# Editing a minibinder against an HK97 gp10 family phage protein

The starting design is a 73-residue minibinder with three helices, and it has no reliably predicted placement on its target, an HK97 gp10 family phage protein from Pedobacter. Nothing here comes from binding experiments; every structure and outcome is computed.

Target sequence: MITGLDKALSRLTTKFVRVENAILDGITSVGEAIKADASSYASAIGFFDNDGNWVELNGAIKGGATNKGQGYRIWVDAGKMGAYVEFGTGEYASGTLAAYNQEWRELARQFYVNGKGRLPARPYMYPAWVKNTTGLTDNLRKRMNNPY

Starting binder: MTREEYKKAIRKFLKKNGDKFTNIIRRLLNYPDVLIGKPPLEESDEISEEELDKMVEFVYNFLMKHGLEEEEE

Predicted structure:
């Protein structure tokens, strides 16, 4: 009677670790897919930095698991140019922002507000993020229910 | 056993076994919220009674799906 429940409870740690590992693998896999798609979308984009060095945008897209795999960080190691290419500058930025969700529009506003640039937007991060995160919550819930 | 009897035993087990189990349960309960931009929960030694009730429910549902019904009998 109580022995069967005690036995099941004593095994919970192993089962919860297995469920968590499945979730962490899912998060990392999606993060790597976003990074790869962003690099593909940024293909052939480059610019000269302030020192005169050619910077290929796709080579500056970095990523890695964070918080022991509980998150995934992607960033662009190109100074402000990563954001300028994504959102455009000046009046070009306003046309792109309508397609973005609120959080990404808020991020973009620091580059839009000045109104001085002539760089057309060439989105690479947002479309990669949208493509790879569609249905992710449901997928992770399935992994929680069926960890193997 | 009844549902309430299982939950009582689970509650006692979680109180006895401390923060090791409760912190992993917190992470499992929080993962859907993390994906919508909420920050990850930090580990804590402290558990409110409301939080403990949620953990007991989670463990009960987990055992009914994955654990107790898979017992060798």
């Amino acid at each position: 009677m109580i022995t069967g429940l005690d036995k099941a409870l004593s095994r919970l740690t192993t089962k919860f670790v297995r469920v968590e590992n499945a979730i962490l693998d899912g998060i990392t896999s999606v993060g790597e897919a976003i990074k790869a798609d962003a690099s593909s979308y940024a293909s052939a984009i480059g610019f000269f930095d302030n020192d005169g060095n050619w910077v290929e945008l796709n080579g500056a897209i970095k990523g890695g698991a964070t918080n022991k795999g509980q998150g995934y960080r992607i960033w662009v190691d190109a100074g402000k140019m990563g954001a300028y290419v994504e959102f455009g500058t000046g009046e070009y930025a306003s046309g792109t922002l309508a397609a973005y969700n609120q959080e990404w529009r808020e991020l973009a506003r620091q580059f839009y507000v000045n109104g001085k640039g002539r760089l057309p937007a060439r989105p690479y991060m947002y479309p990669a993020w949208v493509k790879n995160t569609t249905g992710l919550t449901d997928n992770l819930r399935k992994r929680m229910n069926n960890p193997y | 056993m009844t549902r309430e009897e299982y939950k009582k035993a689970i509650r006692k087990f979680l109180k006895k076994n401390g923060d090791k189990f409760t912190n992993i349960i917190r992470r499992l309960l929080n993962y859907p919220d993390v994906l919508i931009g909420k920050p990850p929960l930090e580990e804590s030694d402290e558990i409110s009674e409301e939080e403990l009730d949620k953990m007991v429910e989670f463990v009960y549902n987990f055992l009914m799906k994955h654990g107790l019904e898979e017992e060798e009998e």

Each round edits the baseline, meaning the best design so far, and is judged against it. Edits are always to the binder, and target residues are labelled as such.

## 1. I24→P/L68→F

What happens with proline at position 24 in helix 2 and phenylalanine at 68 in helix 3?

Prediction: I24→P/L68→F underperforms the starting design in silico and is dropped. Neither design settles convincingly on the target, so contacts cannot explain the difference. Proline tends to disrupt helices, but either edit could be responsible.

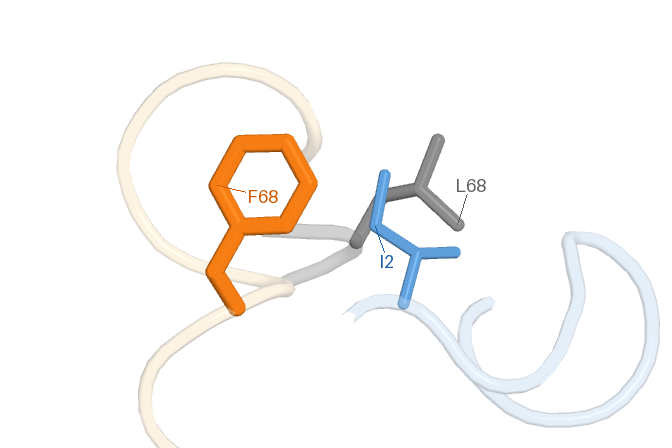
L68→F near target I2, with the old binder overlaid on the new pose (old side chain gray, new one orange, target residues blue). These views use one predicted model apiece and draw its polar contacts as dashes; the text goes by what most predictions agree on, which may be fewer bonds.

## 2. I36→D

How does the design respond when an isoleucine in helix 2 becomes aspartate?

Prediction: I36→D outperforms the start in silico and becomes the baseline. The binder now takes a definite position, with D36 forming a salt bridge to target R141. The gain could come from this charge pairing or simply from replacing a hydrophobic side chain with a polar one.

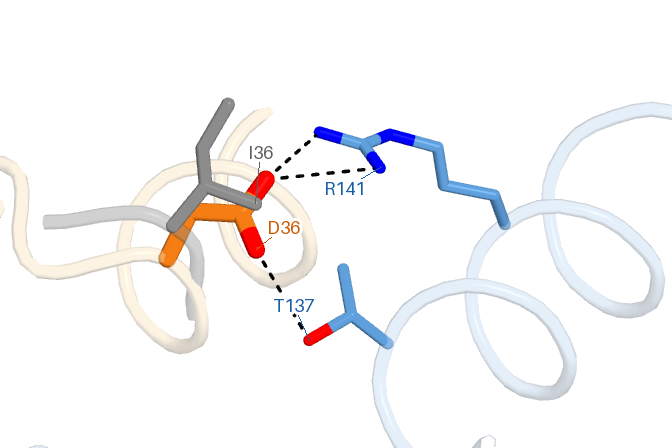
I36→D with target T137 and R141.

## 3. L35→T

What does a smaller, more polar side chain do at neighboring position 35?

Prediction: In silico, L35→T underperforms, so leucine stays. L35 lies against target I27, L136, T137 and L140, and threonine no longer reaches T137. Elsewhere, binder F62 picks up target V19 while binder F13 loses target S10. Threonine probably fills this largely hydrophobic patch less well.

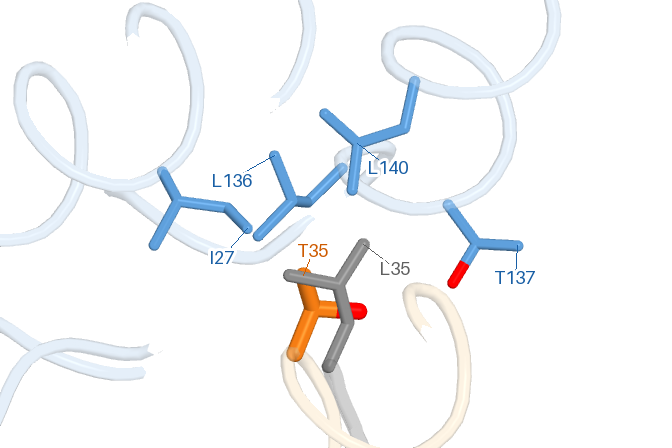
L35→T with target I27, L136, T137 and L140.

## 4. D36→K

What follows from reversing the charge at position 36?

Prediction: D36→K performs about like the baseline in silico, and D36 is kept. Lysine gives up the salt bridge to target R141 and finds no lasting partner. Binder P32 also loses target R141, while binder L63 gains target A8. The salt bridge therefore looks dispensable, and the gain in round 2 may owe more to having a polar residue in place of isoleucine.

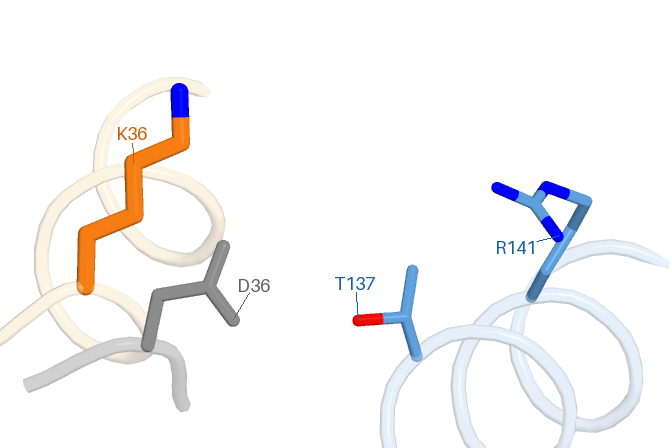
D36→K with target T137 and R141.

## 5. L35→W

How does position 35 respond to a much larger side chain?

Prediction: L35→W underperforms in silico and is set aside. Leucine rests on target I27, L136, T137 and L140, whereas the tryptophan variant cannot be placed with confidence. Together with the threonine result, this suggests that the patch suits a medium-sized hydrophobic side chain.

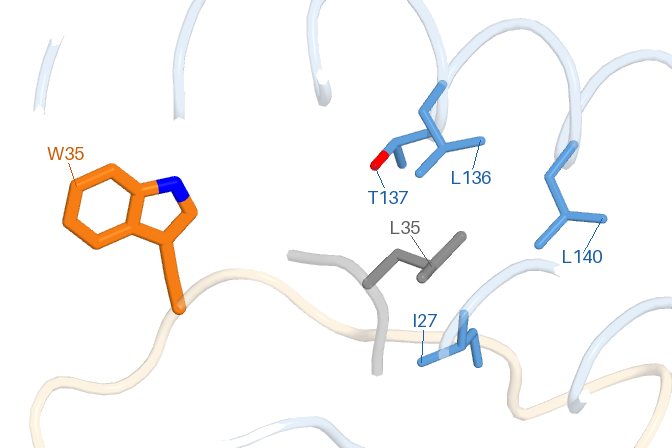
L35→W overlaid on the earlier design's pose, with target I27, L136, T137 and L140.

## 6. P32→G

What happens when a proline within helix 2 becomes glycine?

Prediction: With P32→G, the design outperforms the baseline in silico and replaces it. Proline sits against target L140 and R141, while glycine only grazes target M144.

The interface shifts elsewhere. Binder I10 now meets target L9, binder R27 meets target E20, and binder Y31 hydrogen-bonds to target Q70. In exchange, binder Y31, L35 and V59 lose target L24, I27 and F16, respectively. Since glycine itself touches so little, removing proline may help by letting the helix settle differently.

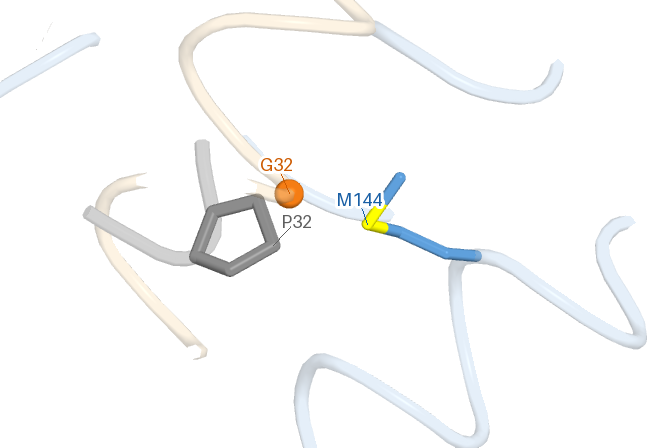
P32→G near target M144, with the old binder overlaid on the new pose.

## 7. H66→D

What does a negative charge do at position 66 in helix 3?

Prediction: H66→D leaves performance essentially unchanged in silico and is not adopted. Histidine's contact with target Y148 gives way to a salt bridge with target K15, and binder Y31 loses its packing against target Q70. These changes may roughly cancel.

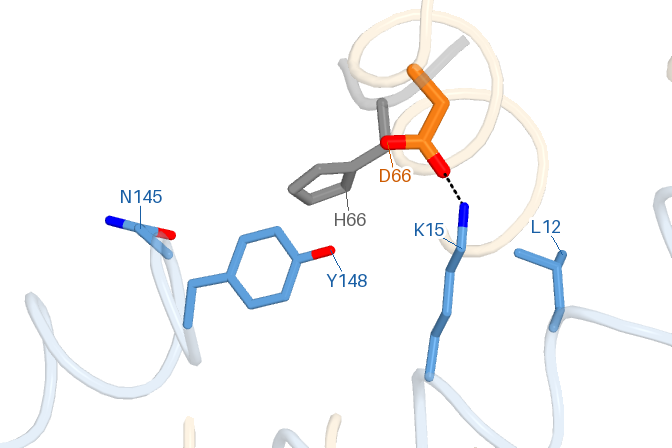
H66→D with target L12, K15, N145 and Y148.

## 8. R27→Y/E69→L

What if two charged residues, in helices 2 and 3, become tyrosine and leucine?

Prediction: R27→Y/E69→L underperforms by a wide margin in silico, and both edits are dropped. In the baseline, R27 lies along target E20 and forms a salt bridge with it, while binder E69 has no consistent partner. The variant has no dependable placement. Losing the arginine is a plausible cause, though this round does not separate the edits.

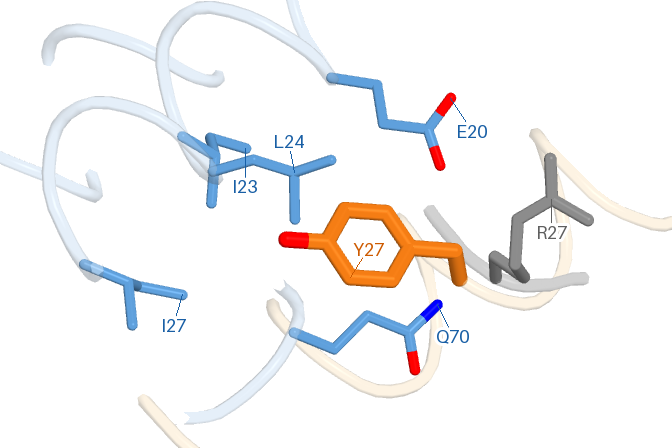
R27→Y with target E20, I23, L24, I27 and Q70.

## 9. L28→F/L35→F

How do aromatic rings fare in place of two leucines on helix 2?

Prediction: The L28→F/L35→F variant heavily underperforms in silico, so both leucines remain. L28 normally nestles against target F16, V19 and E20. Binder L35 touches target T137, L140 and R141, with a backbone hydrogen bond to the last. With both rings present, the binder's position becomes uncertain. They may be too bulky or rigid for these sites, but neither can be blamed alone.

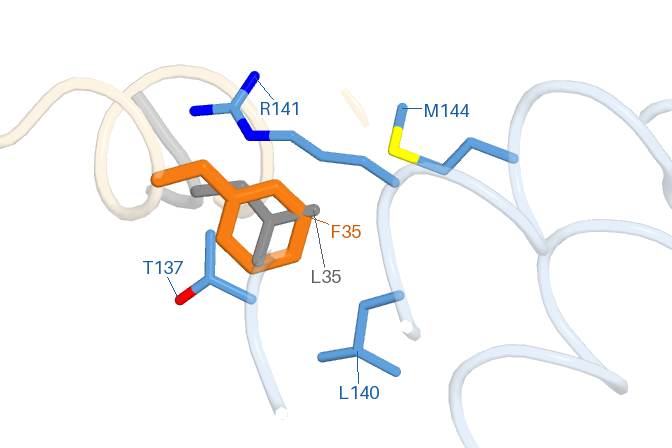
L35→F with target T137, L140, R141 and M144.

## 10. I25→V/F62→E

What comes of trimming position 25 in helix 2 while placing glutamate at 62 in helix 3?

Prediction: I25→V/F62→E outperforms the baseline in silico, and both edits carry forward. Valine keeps isoleucine's contact with target F16. At position 62, phenylalanine touches target L12, K15, F16 and V19; glutamate stays against target L12 and F16 and forms a salt bridge to target K15.

Binder F21 also gains target L9, and binder L63 gains target A8. Meanwhile, binder I10 loses target L9, and binder K65 loses its hydrogen bond to the backbone of target N145. Glutamate plausibly suits the edge of a hydrophobic surface, where its carbons can pack while its charge reaches a lysine. The credit still belongs to the pair of edits.

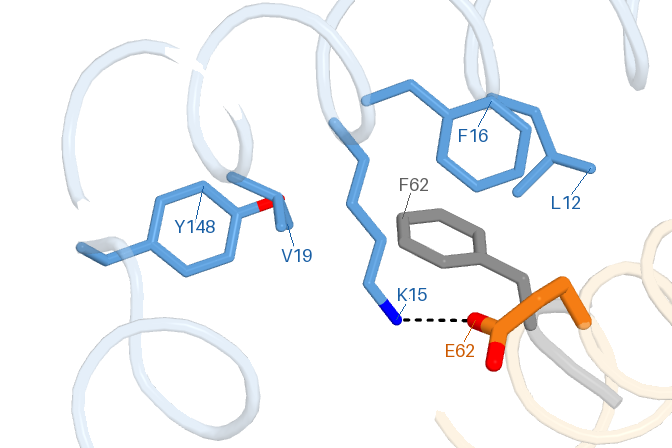
F62→E with target L12, K15, F16, V19 and Y148.

## 11. R27→D

What happens when position 27 switches from positive to negative?

Prediction: R27→D underperforms in silico, and arginine is retained. Aspartate still touches target E20, but the salt bridge is replaced by negative charges sitting close together. Repulsion in place of attraction is the likely cost.

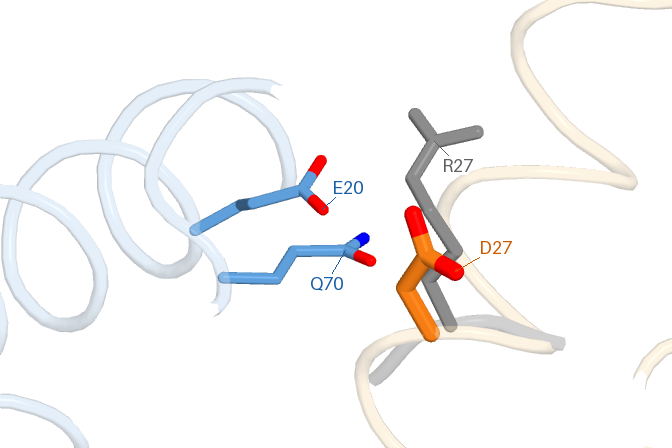
R27→D with target E20 and Q70.

## 12. H66→D

How does aspartate at 66 fare now that the baseline carries E62?

Prediction: H66→D again roughly ties with the baseline in silico, so histidine stays. This time the edit trades packing against target L12 for a salt bridge to target K15. That lysine already pairs with binder E62, so another acidic partner may add little.

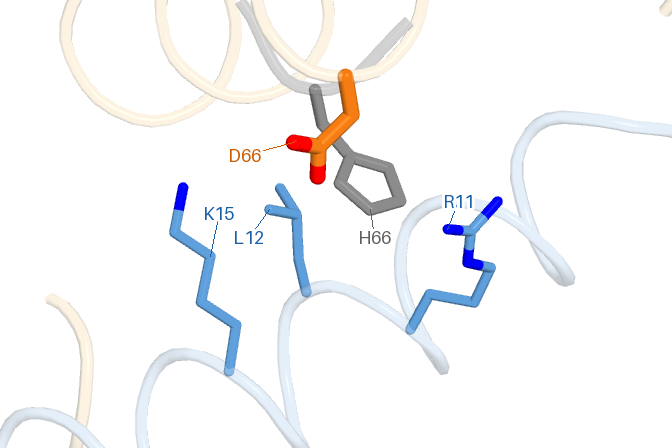
H66→D with target R11, L12 and K15.

## 13. R27→D/L63→T

What if aspartate at 27 is combined with threonine at 63 in helix 3?

Prediction: The combination R27→D/L63→T underperforms in silico and is discarded. D27 again puts a negative charge beside target E20 instead of bridging to it. Binder L63 fits against target A8, L9 and L12, which threonine only brushes. Both changes look unfavorable, but R27→D underperforms by itself, so the cost of L63→T is unresolved.

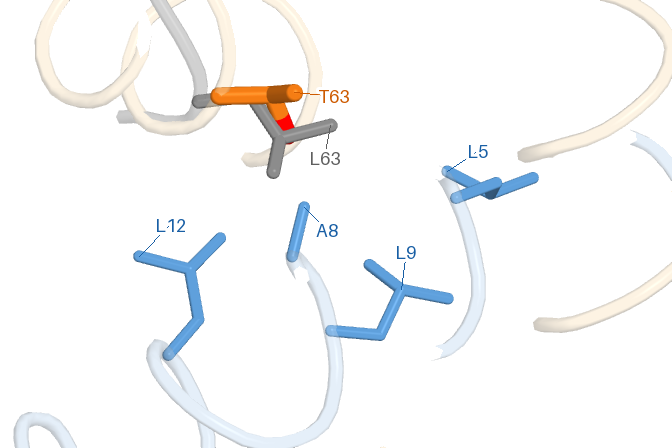
L63→T with target L5, A8, L9 and L12.

## 14. Y31→T

How does threonine compare with tyrosine, another hydroxyl-bearing residue, at position 31 in helix 2?

Prediction: Y31→T underperforms the baseline in silico and is not kept. Tyrosine lies against target E20, I23 and Q70 and hydrogen-bonds to both polar residues. Threonine retains only target I23, and binder I24 also loses target V17. The shorter side chain apparently cannot carry its hydroxyl far enough to make those bonds.

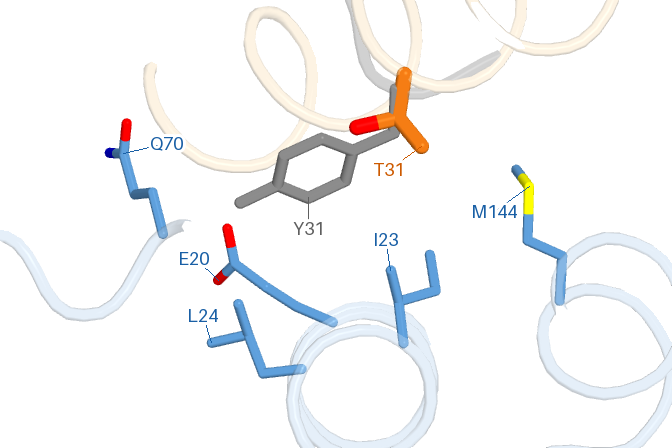
Y31→T with target E20, I23, L24, Q70 and M144.

## 15. R27→W

What does a large aromatic side chain do at position 27?

Prediction: In silico, R27→W underperforms severely, leaving the baseline as it is. Tryptophan spreads across target E20, I23, L24 and Q70 but cannot form arginine's salt bridge. Binder L28 and Y31 both lose contact with target E20, including the tyrosine's hydrogen bond, although Y31 gains target I27. Broader packing seems a poor exchange for the network around target E20.

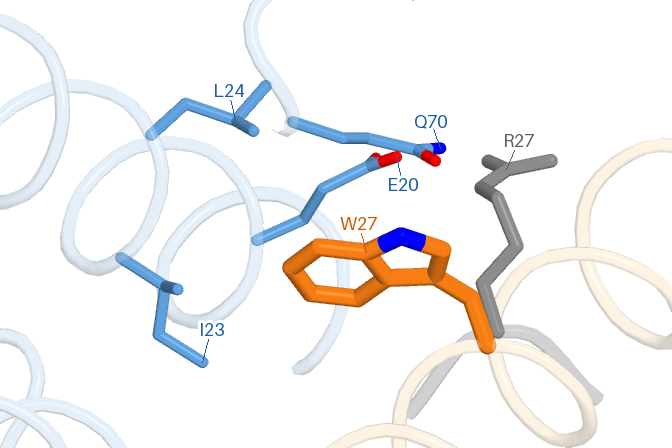
R27→W with target E20, I23, L24 and Q70.

## 16. Y31→H

How does a smaller polar ring fare at position 31?

Prediction: Y31→H underperforms in silico, so tyrosine remains. Histidine preserves the contact with target I23 and the hydrogen bond to target Q70, but no longer engages target E20. Threonine shares that loss, which suggests that reaching this glutamate is part of tyrosine's value.

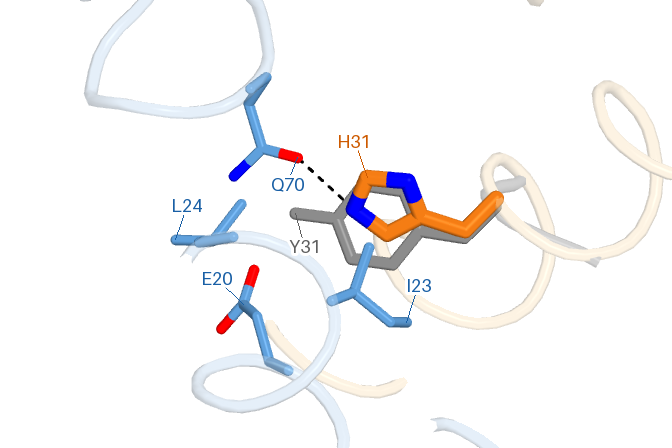
Y31→H with target E20, I23, L24 and Q70.

## 17. I24→H/Y31→K

What results from histidine at 24 and lysine at 31, both in helix 2?

Prediction: I24→H/Y31→K greatly underperforms in silico, and neither edit is adopted. Isoleucine touches target F16, V17 and E20; histidine loses the first and adds a hydrogen bond to the last. Lysine keeps only target I23, giving up tyrosine's hydrogen bonds to target E20 and Q70 without forming a salt bridge. The new hydrogen bond apparently cannot offset these losses, though each edit's share is unknown.

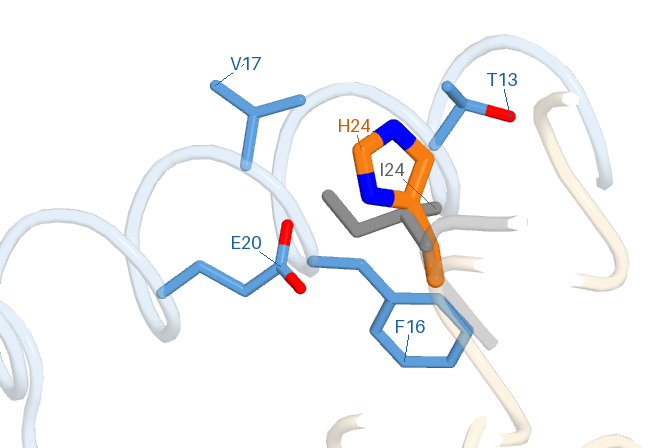
I24→H with target T13, F16, V17 and E20.

## The final design

The best design comes from round 10 and carries I25→V/P32→G/I36→D/F62→E. It far outperforms the start in silico, and its interface is predicted with moderate confidence.

Final binder: MTREEYKKAIRKFLKKNGDKFTNIVRRLLNYGDVLDGKPPLEESDEISEEELDKMVEFVYNELMKHGLEEEEE

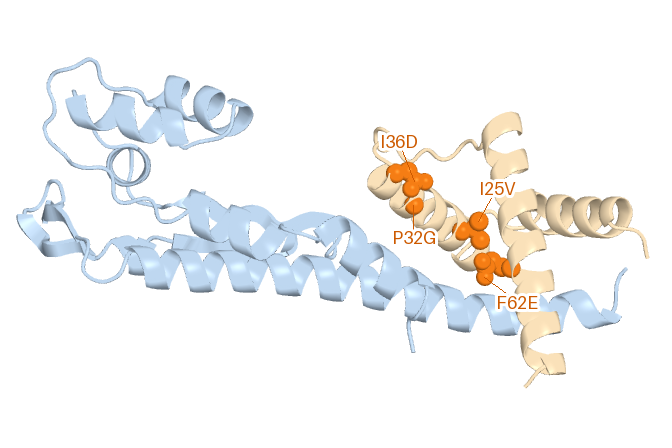
The final complex, with the target pale blue, the binder pale orange and side chains that differ from the start as orange spheres.

## What this target wants from a binder

The predictions favor hydrophobic coverage of the helical surface formed by target L5, A8, L9, L12, F16, V17 and V19. Binder F21, I24, V25, L28 and F58 gather around target F16, while binder Y6, F13, L63 and H66 cover the stretch from target L5 to L12. Most of these positions are not edited alone, so their roles are inferred from the modelled structure.

The clearest polar preference centers on target E20. The predictions favor arginine at binder position 27 for its salt bridge, and tyrosine at 31 for its hydrogen bonds to target E20 and Q70. Near target L140 they favor leucine at binder 35, glycine over proline at 32, and a charged residue of either sign at 36. Glutamate at binder 62, facing target K15, is favored together with valine at 25.

On the binder, the predictions argue against an acid or a bulky aromatic at 27, shorter substitutes for tyrosine at 31, and either a small polar residue or a large ring at 35. A salt bridge alone does not guarantee a predicted gain: adding one at 66 or removing one at 36 makes little difference.